# Notebook: a minibinder against a DUF882 domain

The target is the DUF882 domain-containing protein from Chlorobiota bacterium.

Target sequence: MPVKRYSVTTDGDQPVGRHFKVSEFACRDGSDTVLISSETVELLDKIREYYDAPVHINSGYRTPTYNRSIGGAKHSQHMLGTAADFVVRGKTPQEVQRDLKAGKIFGEHMGGLGCYRSFTHIDTGPKRRWQG

Starting binder sequence: DKVEEARKKLEEIKKQAENGEISAETAADEMMELILKTIEELETNEDIQEVFEFFKKIHYKIVGENGLEEEDYNH

Predicted structure:
Amino acid sequence: MPVKRYSVTTDGDQPVGRHFKVSEFACRDGSDTVLISSETVELLDKIREYYDAPVHINSGYRTPTYNRSIGGAKHSQHMLGTAADFVVRGKTPQEVQRDLKAGKIFGEHMGGLGCYRSFTHIDTGPKRRWQG
Amino acid sequence: DKVEEARKKLEEIKKQAENGEISAETAADEMMELILKTIEELETNEDIQEVFEFFKKIHYKIVGENGLEEEDYNH
């Protein structure tokens, strides 16, 4: 099943998927607990492989307290470990968003896709589309 | 058994929404609060995955059927 709990101090250097490690998904509030969905990591792996370029995770897991403090959505998938906000080195967010919408990377995406000026949000929750 | 307790509570919230006792948005909020608390209490990833799978089935259905769009934090 896709969602697992990890410890940053114990598991932070542990690989997740093909191109990432646990610490990259840790909450910015410094919490030791991090939730990570293997389904979401698989999508990020495919993005990384499609562009053959590093993918930087701007925001992965968020604790409920942290999510509230930054004005995050009440039902944010980040609180479940199923979401990531990311950028791809050498690619604009708009280019990545266009390719995702066209199904070029892994076909039709059945989860959330948020299109922001400076990054892209992807999750494996309910199918949703929005502009940030 | 914390998994079974969580399943029963999630089912109760679903029934309250179906009966009109609470709104679909309220049900989605309560389910989110419950799953987050439950995950904190569970000792194993196997239990977390089991309860998450049940949560996913009912929560995604409520969100999808009622058009409850969620936007994430905007940098």

Every structure and every binding effect below is computed from models, not measured, so read each one as a prediction.

## The loop after helix 2 and the C-terminal helix

Round 1 pairs two mutations, L42I and E70D. The predicted verdict on L42I with E70D is unchanged binding, so the working design stays as it is. Binder residue 42 sits in the loop between helices 2 and 3, where its backbone hydrogen-bonds to target R5, and isoleucine keeps that bond. Residue 70 is on helix 4. The glutamate only grazes target W130, while the shorter aspartate forms a salt bridge with target R128, hydrogen-bonds to target Q77 and touches target H75. Elsewhere, binder D72 loses its salt bridge with target R62, which may offset the new contacts.

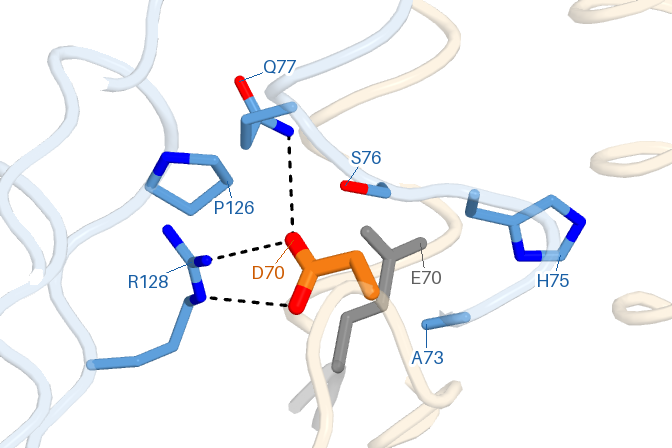
Close-up of E70D, with target residues A73, H75, S76, Q77, P126 and R128 drawn. These views use one predicted model apiece and draw its polar contacts as dashes; the text goes by what most predictions agree on, which may be fewer bonds.

Round 2 makes I48R on helix 3 and D72S on helix 4. Together they are likely a severe setback in the modelled complex, and neither is kept. I48 packs against target R5; arginine still touches R5 but brings a second positive charge close to it. D72 holds a salt bridge with target R62, a hydrogen bond to target S76 and a backbone hydrogen bond to target Y116. Serine keeps only faint contact with the target's G71, G72 and A73. Repulsion at R5 is a plausible contributor, though the pair can't be separated.

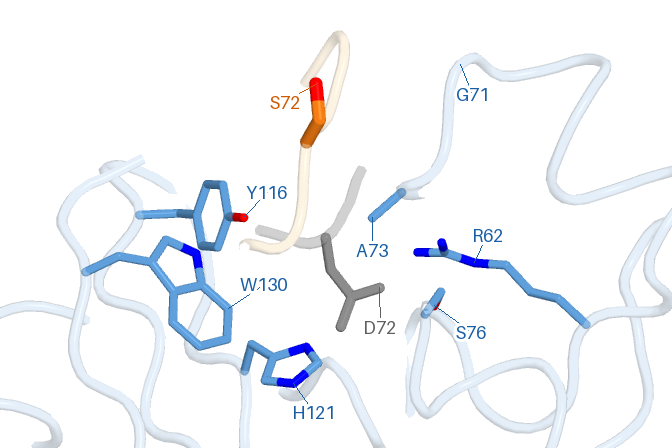
Close-up of D72S, with target residues R62, G71, A73, S76, Y116, H121 and W130 drawn.

Round 3 places L42F and E43P side by side in the loop after helix 2. Predicted engagement of the target by this variant wanes, and the working design carries on without them. The backbone bond from position 42 to target R5 survives, and P43 adds another backbone bond to R5, where E43 had made only slight contact. The local contacts therefore don't explain the decline. Farther along the binder, Y60 loses its hydrogen bond to the backbone of target T124, and V63 comes away from target P126; these losses may contribute.

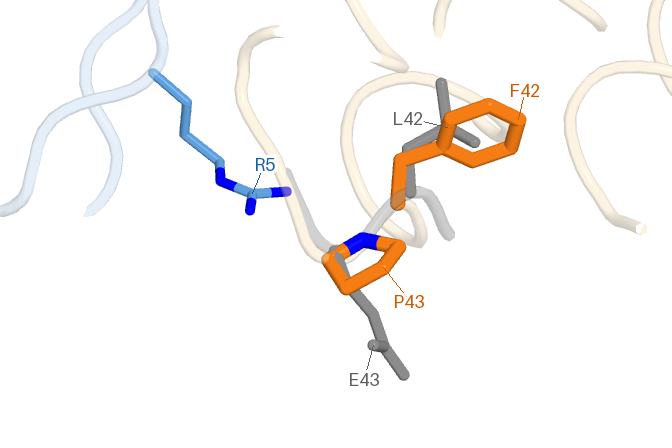
Close-up of L42F and E43P, with target residue R5 drawn.

Round 4 combines L42Y, in the same loop, with Q49G on helix 3. Once both are introduced, the binder becomes, by prediction, a weaker one, and both are dropped. Y42 preserves the backbone bond to target R5. Q49 lies lightly against target V3 and K4, and glycine lies just as lightly against target M1 and V3. The contact changes are small; one possible reason for the loss is that glycine has no side chain to offer this strand.

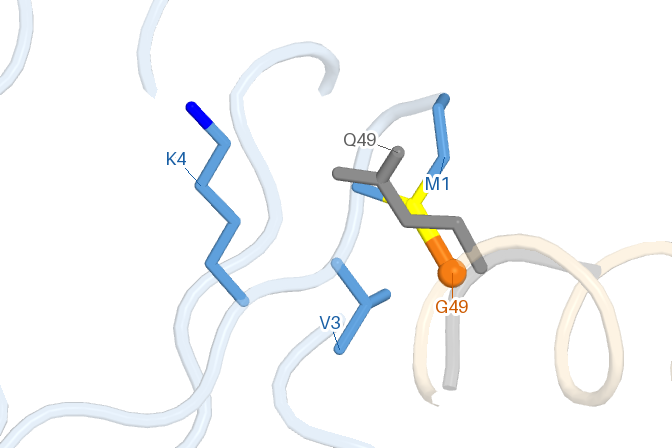
Close-up of Q49G, with target residues M1, V3 and K4 drawn.

## Helix 3 against the target's N-terminal strand

Round 5 brings F52L on helix 3 and D72E on helix 4. In this variant, recognition of the target is predicted to be intact, neither better nor worse, and the working design is retained. F52 packs on target V3, L80 and T82; the smaller leucine keeps only V3. E72 gives up D72's salt bridge with target R62 and its hydrogen bonds to S76 and Y116, leaving a light touch on target A73 and Y116. Binder D29 also loses its salt bridge with target K74. So many lost contacts would suggest a decline, and the contacts don't show what compensates.

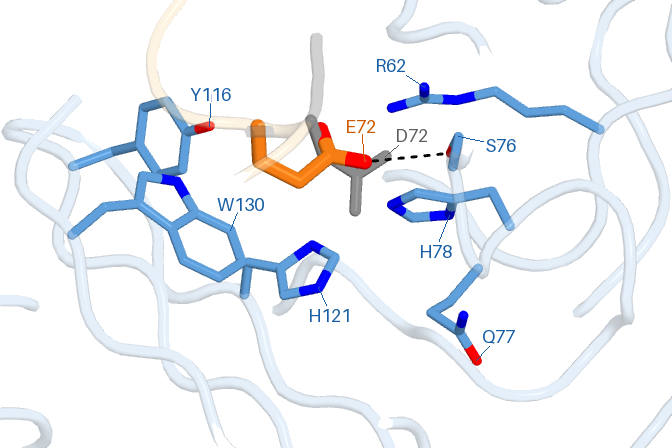
Close-up of D72E, with target residues R62, S76, Q77, H78, Y116, H121 and W130 drawn.

Round 6 tries F52L again, now with G64E near the end of helix 3. The predicted verdict on the pair is improved binding, and both mutations are carried forward. L52 again packs on target V3 alone. G64 has no steady contact with the target, and E64 only grazes target P126. Binder Y60 gains a hydrogen bond to target Q77, but F55 loses its packing on target L80 and E71 its packing on W130. The contacts don't explain the gain, and because F52L is also in round 5, it can't be credited alone.

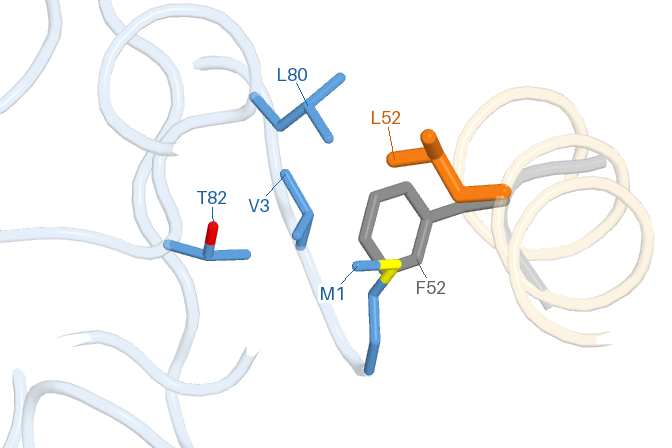
Close-up of F52L, with target residues M1, V3, L80 and T82 drawn.

Round 7 makes N45M at the start of helix 3 and F55W farther along it. The combination is likely a severe setback, as modelled, and is rejected. N45 packs on target K4, and its side chain hydrogen-bonds to the backbone of target R5. Methionine packs on target M1 and K4 but loses that bond. W55 rests more firmly on target L80 than F55 does. The likeliest reason is the lost polar contact, since methionine's greasy side chain can't readily replace asparagine's hydrogen bond.

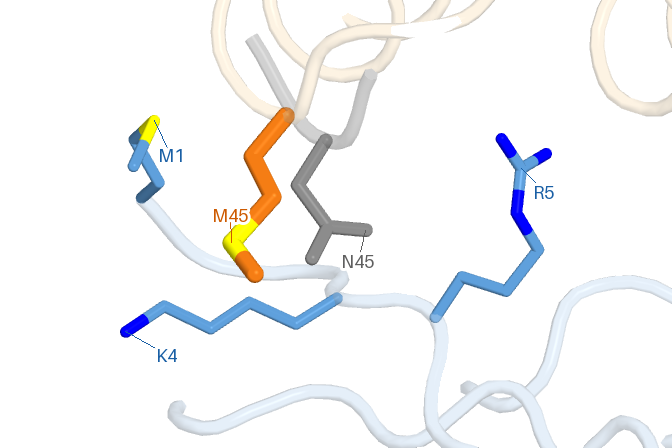
Close-up of N45M, with target residues M1, K4 and R5 drawn.

## The C-terminal tail and the middle of helix 3

Round 8 changes the last two binder residues, N74R and H75F. Predicted engagement of the target persists unchanged, and the tail reverts to asparagine and histidine. N74 hydrogen-bonds to target R128 and packs on target W130; arginine keeps W130 but loses the bond. F75 retains the backbone hydrogen bonds to target R62 and S76, and adds packing on R62 and G72 to that on Y116. The extra aromatic packing may balance the lost bond.

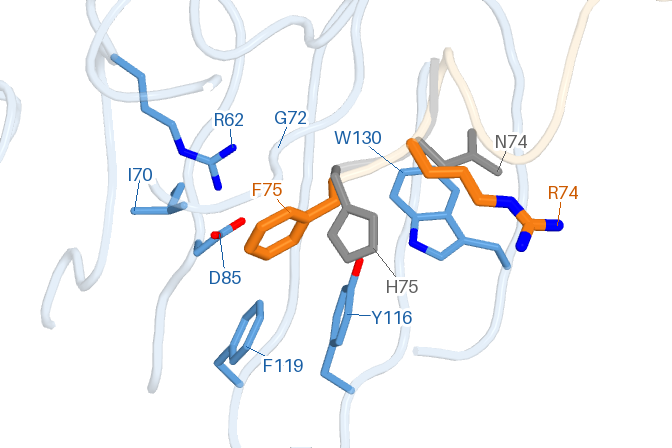
Close-up of H75F and N74R, with target residues R62, I70, G72, D85, Y116, F119 and W130 drawn.

Round 9 pairs D72F with N74L, both near the C-terminus. Once they are introduced, the binder becomes neither tighter nor weaker, by prediction, so the working design is unaltered. In that design, D72 bonds backbone to backbone with target K74 and H75. F72 instead packs on target H75 and R128. L74 loses the hydrogen bond to target R128 and only grazes W130, and binder V63 leaves target P126. New packing at 72 may make up for these losses.

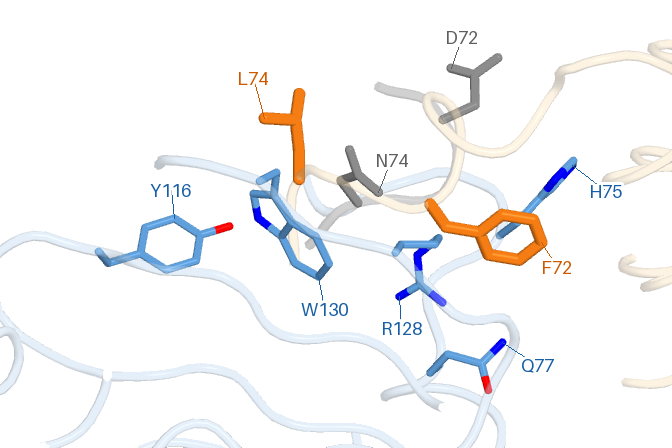
Close-up of D72F and N74L, the old binder laid onto the new pose, with target residues H75, Q77, Y116, R128 and W130 drawn.

Round 10 tests L52M and V63I, both on helix 3. In this variant, recognition of the target is expected to be intact, with no gain to carry forward. L52 packs on target V3; the longer methionine reaches L80 as well, and F55 regains its packing on L80. I63 stays on target P126, as V63 does. Both mutations swap one hydrophobic side chain for another, which fits the flat result.

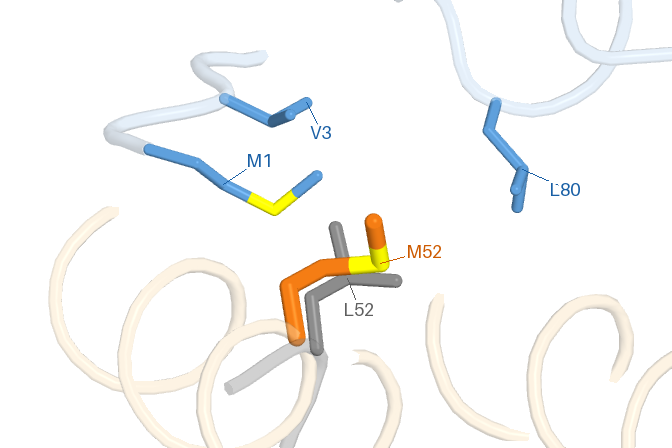
Close-up of L52M, with target residues M1, V3 and L80 drawn.

Round 11 joins E40A on helix 2 to F55R on helix 3. The predicted verdict on the two is reduced binding, and the working design continues without them. E40 makes only slight contact with target R5, and so does alanine. R55 lies against target L80, which F55 merely grazes, and binder E71 recovers its packing on target W130. More contact doesn't help here, perhaps because a charged arginine suits hydrophobic L80 poorly.

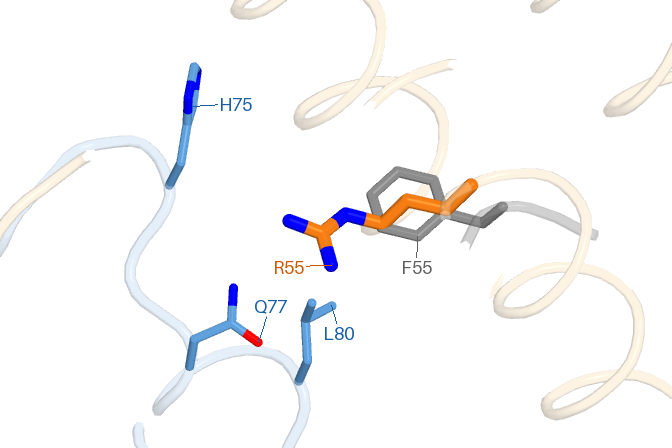
Close-up of F55R, with target residues H75, Q77 and L80 drawn.

## Helix 4 over K74 and H75

Round 12 returns to helix 4 with E70D and D72L. The pair is likely an improvement, according to the models, and both mutations join the working design. Neither E70 nor D70 has a steady target contact here. L72 packs on target K74 and H75 and keeps the backbone bond to H75, though not the one to K74. Binder H59 gains a hydrogen bond to target H75, while M32 loses L80 and V63 loses P126. Leucine's hydrophobic packing at 72 is a plausible source of the gain, but D70 came with it.

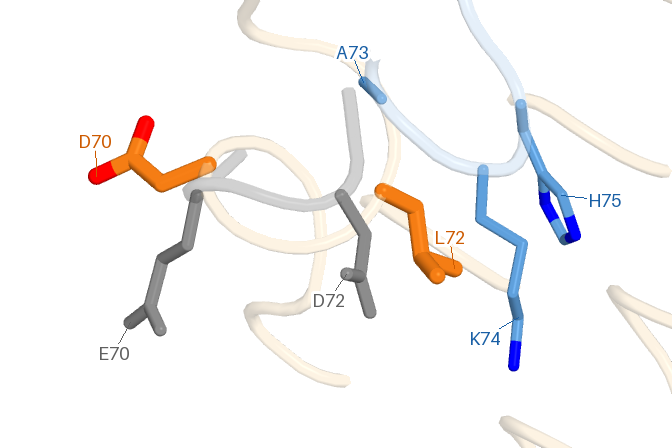
Close-up of D72L and E70D, with target residues A73, K74 and H75 drawn.

Round 13 makes I48F on helix 3 and N74I in the tail. Predicted engagement of the target wanes sharply, and both are discarded. I48 packs on target R5; the bulkier phenylalanine packs on target K4 and L35 instead. I74 loses the hydrogen bond to target R128 and the packing on W130, turning to target H78 and H121. L72 also loses its hold on target K74 and its backbone bond to H75. A larger side chain at 48 may fit this site poorly, but N74I could share the blame.

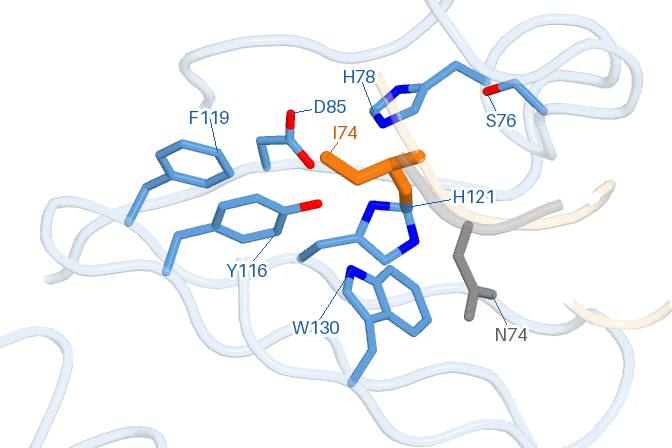
Close-up of N74I, with target residues S76, H78, D85, Y116, F119, H121 and W130 drawn.

Round 14 combines L42Q in the loop with H75I at the C-terminus. Once both are introduced, the binder becomes a weaker one in the predictions, and neither is adopted. Q42 leaves the backbone bond to target R5 in place. Binder H75 lightly touches target R62, G72, A73, Y116 and W130, whereas I75 packs on G72 alone. That narrower contact may matter, but the differences are too small to explain the result firmly.

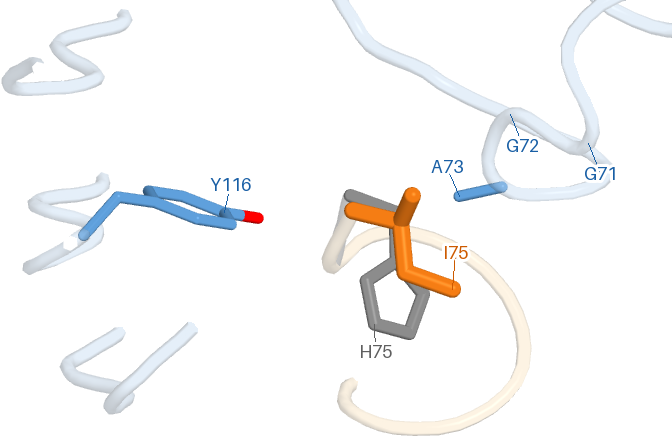
Close-up of H75I, with target residues G71, G72, A73 and Y116 drawn.

## Helix 2 and positions facing away from the target

Round 15 places L36D on helix 2 alongside N74L in the tail. In this variant, recognition of the target is predicted to be far poorer, and the working design keeps L36 and N74. L36 packs on target P64 and M79; aspartate holds on to P64 only. L74 still packs on target W130 but loses the hydrogen bond to R128. A negative charge is a poor match for the hydrophobic surface of P64 and M79, which probably contributes.

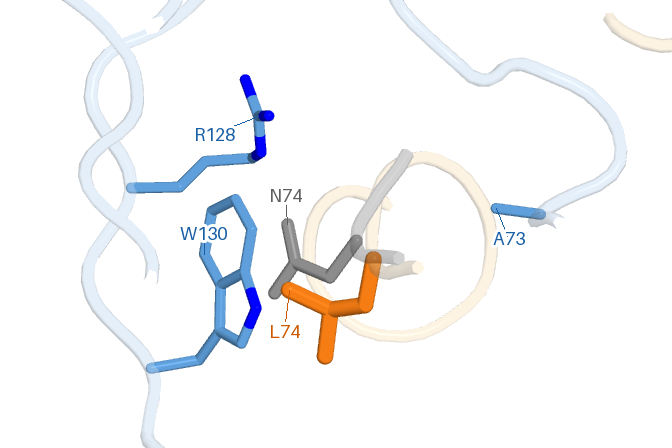
Close-up of N74L, with target residues A73, R128 and W130 drawn.

Round 16 makes I58D on helix 3 and E71K on helix 4. The predicted verdict on the pair is improved binding, and both are carried forward. None of the four side chains, old or new, has a steady target contact. The binder's H75 gains a backbone hydrogen bond to target Y116, while E25 loses its salt bridge with target K74. These contacts don't account for the gain.

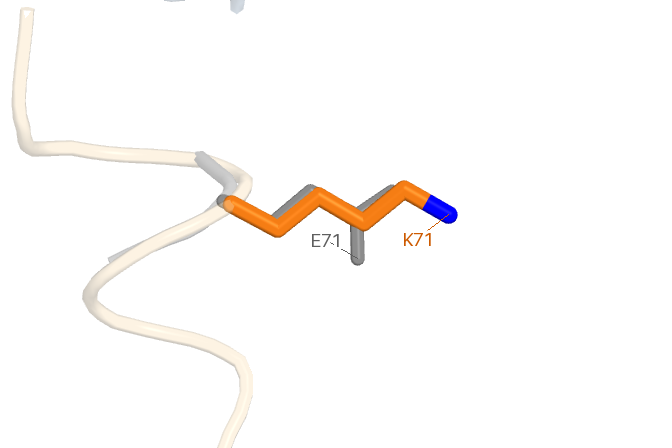
Close-up of E71K, with no target residue close enough to be drawn.

Round 17 pairs N45F on helix 3 with L72K on helix 4. Together they are likely a severe setback, by prediction, and the working design stands. F45 packs on target P2, V3 and K4 but loses N45's hydrogen bond to the backbone of R5. K72 keeps target H75 but loses its packing on K74 and the backbone bond to H75. The whole binding pose shifts as well. Like charges at K72 and target K74 may contribute.

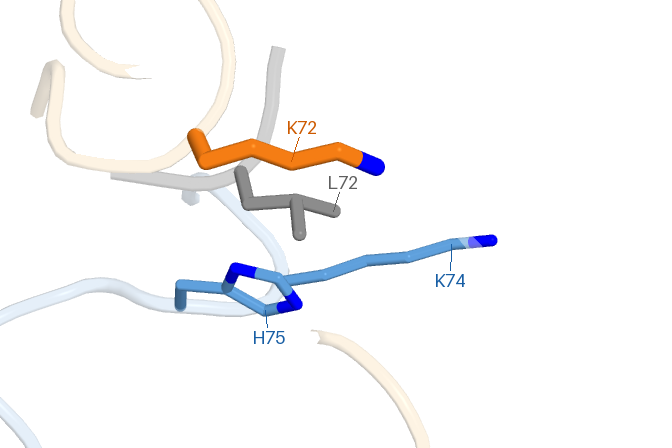
Close-up of L72K, with target residues K74 and H75 drawn.

## The whole interface

The best design overall is the one from round 16, carrying F52L, G64E, I58D, E70D, E71K and D72L. It is predicted to be far better than the start, with a confidently modelled interface.

Final binder sequence: DKVEEARKKLEEIKKQAENGEISAETAADEMMELILKTIEELETNEDIQEVLEFFKKDHYKIVEENGLEDKLYNH

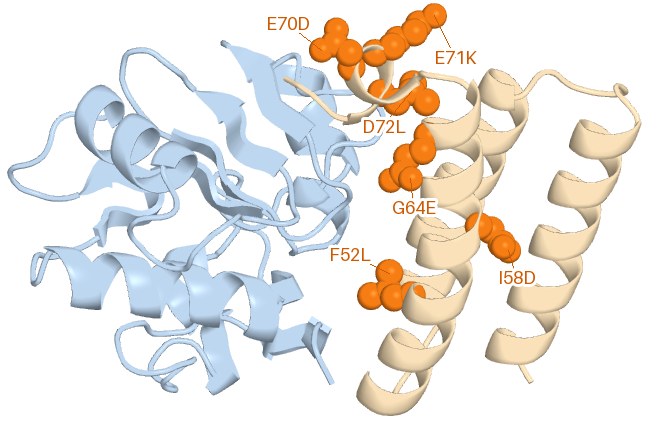
The whole final complex, target pale blue and binder pale orange, with the side chains that differ from the start as orange spheres.

## What this target wants from a binder

The predictions favor a hydrophobic residue at 36, over target P64 and M79, and caution against a negative charge there. At 48, they favor keeping isoleucine on target R5: arginine and phenylalanine both accompany large losses. At 45, asparagine's bond to the R5 backbone looks worth preserving, since methionine and phenylalanine both lose it in much weaker variants. Each of these changes had a partner, so the lessons remain provisional.

Position 52 accepts leucine or methionine against target V3. At 55, phenylalanine near target L80 is the safer choice; tryptophan and arginine both appear in weaker variants. At 72, leucine over target K74 and H75 is favored, glutamate and phenylalanine appear in neutral pairs, and serine and lysine in much weaker ones. N74 offers a polar contact to target R128, but its replacements give mixed results, so its importance is uncertain.

Position 42 meets target R5 through its backbone, which every replacement preserves. Even so, only isoleucine avoids a decline; phenylalanine, tyrosine and glutamine all come in weaker pairs. Finally, G64E, I58D and E71K belong to improved variants despite little or no direct contact, so the predictions favor testing charged residues at such positions too, without assuming that contacts alone will reveal their value.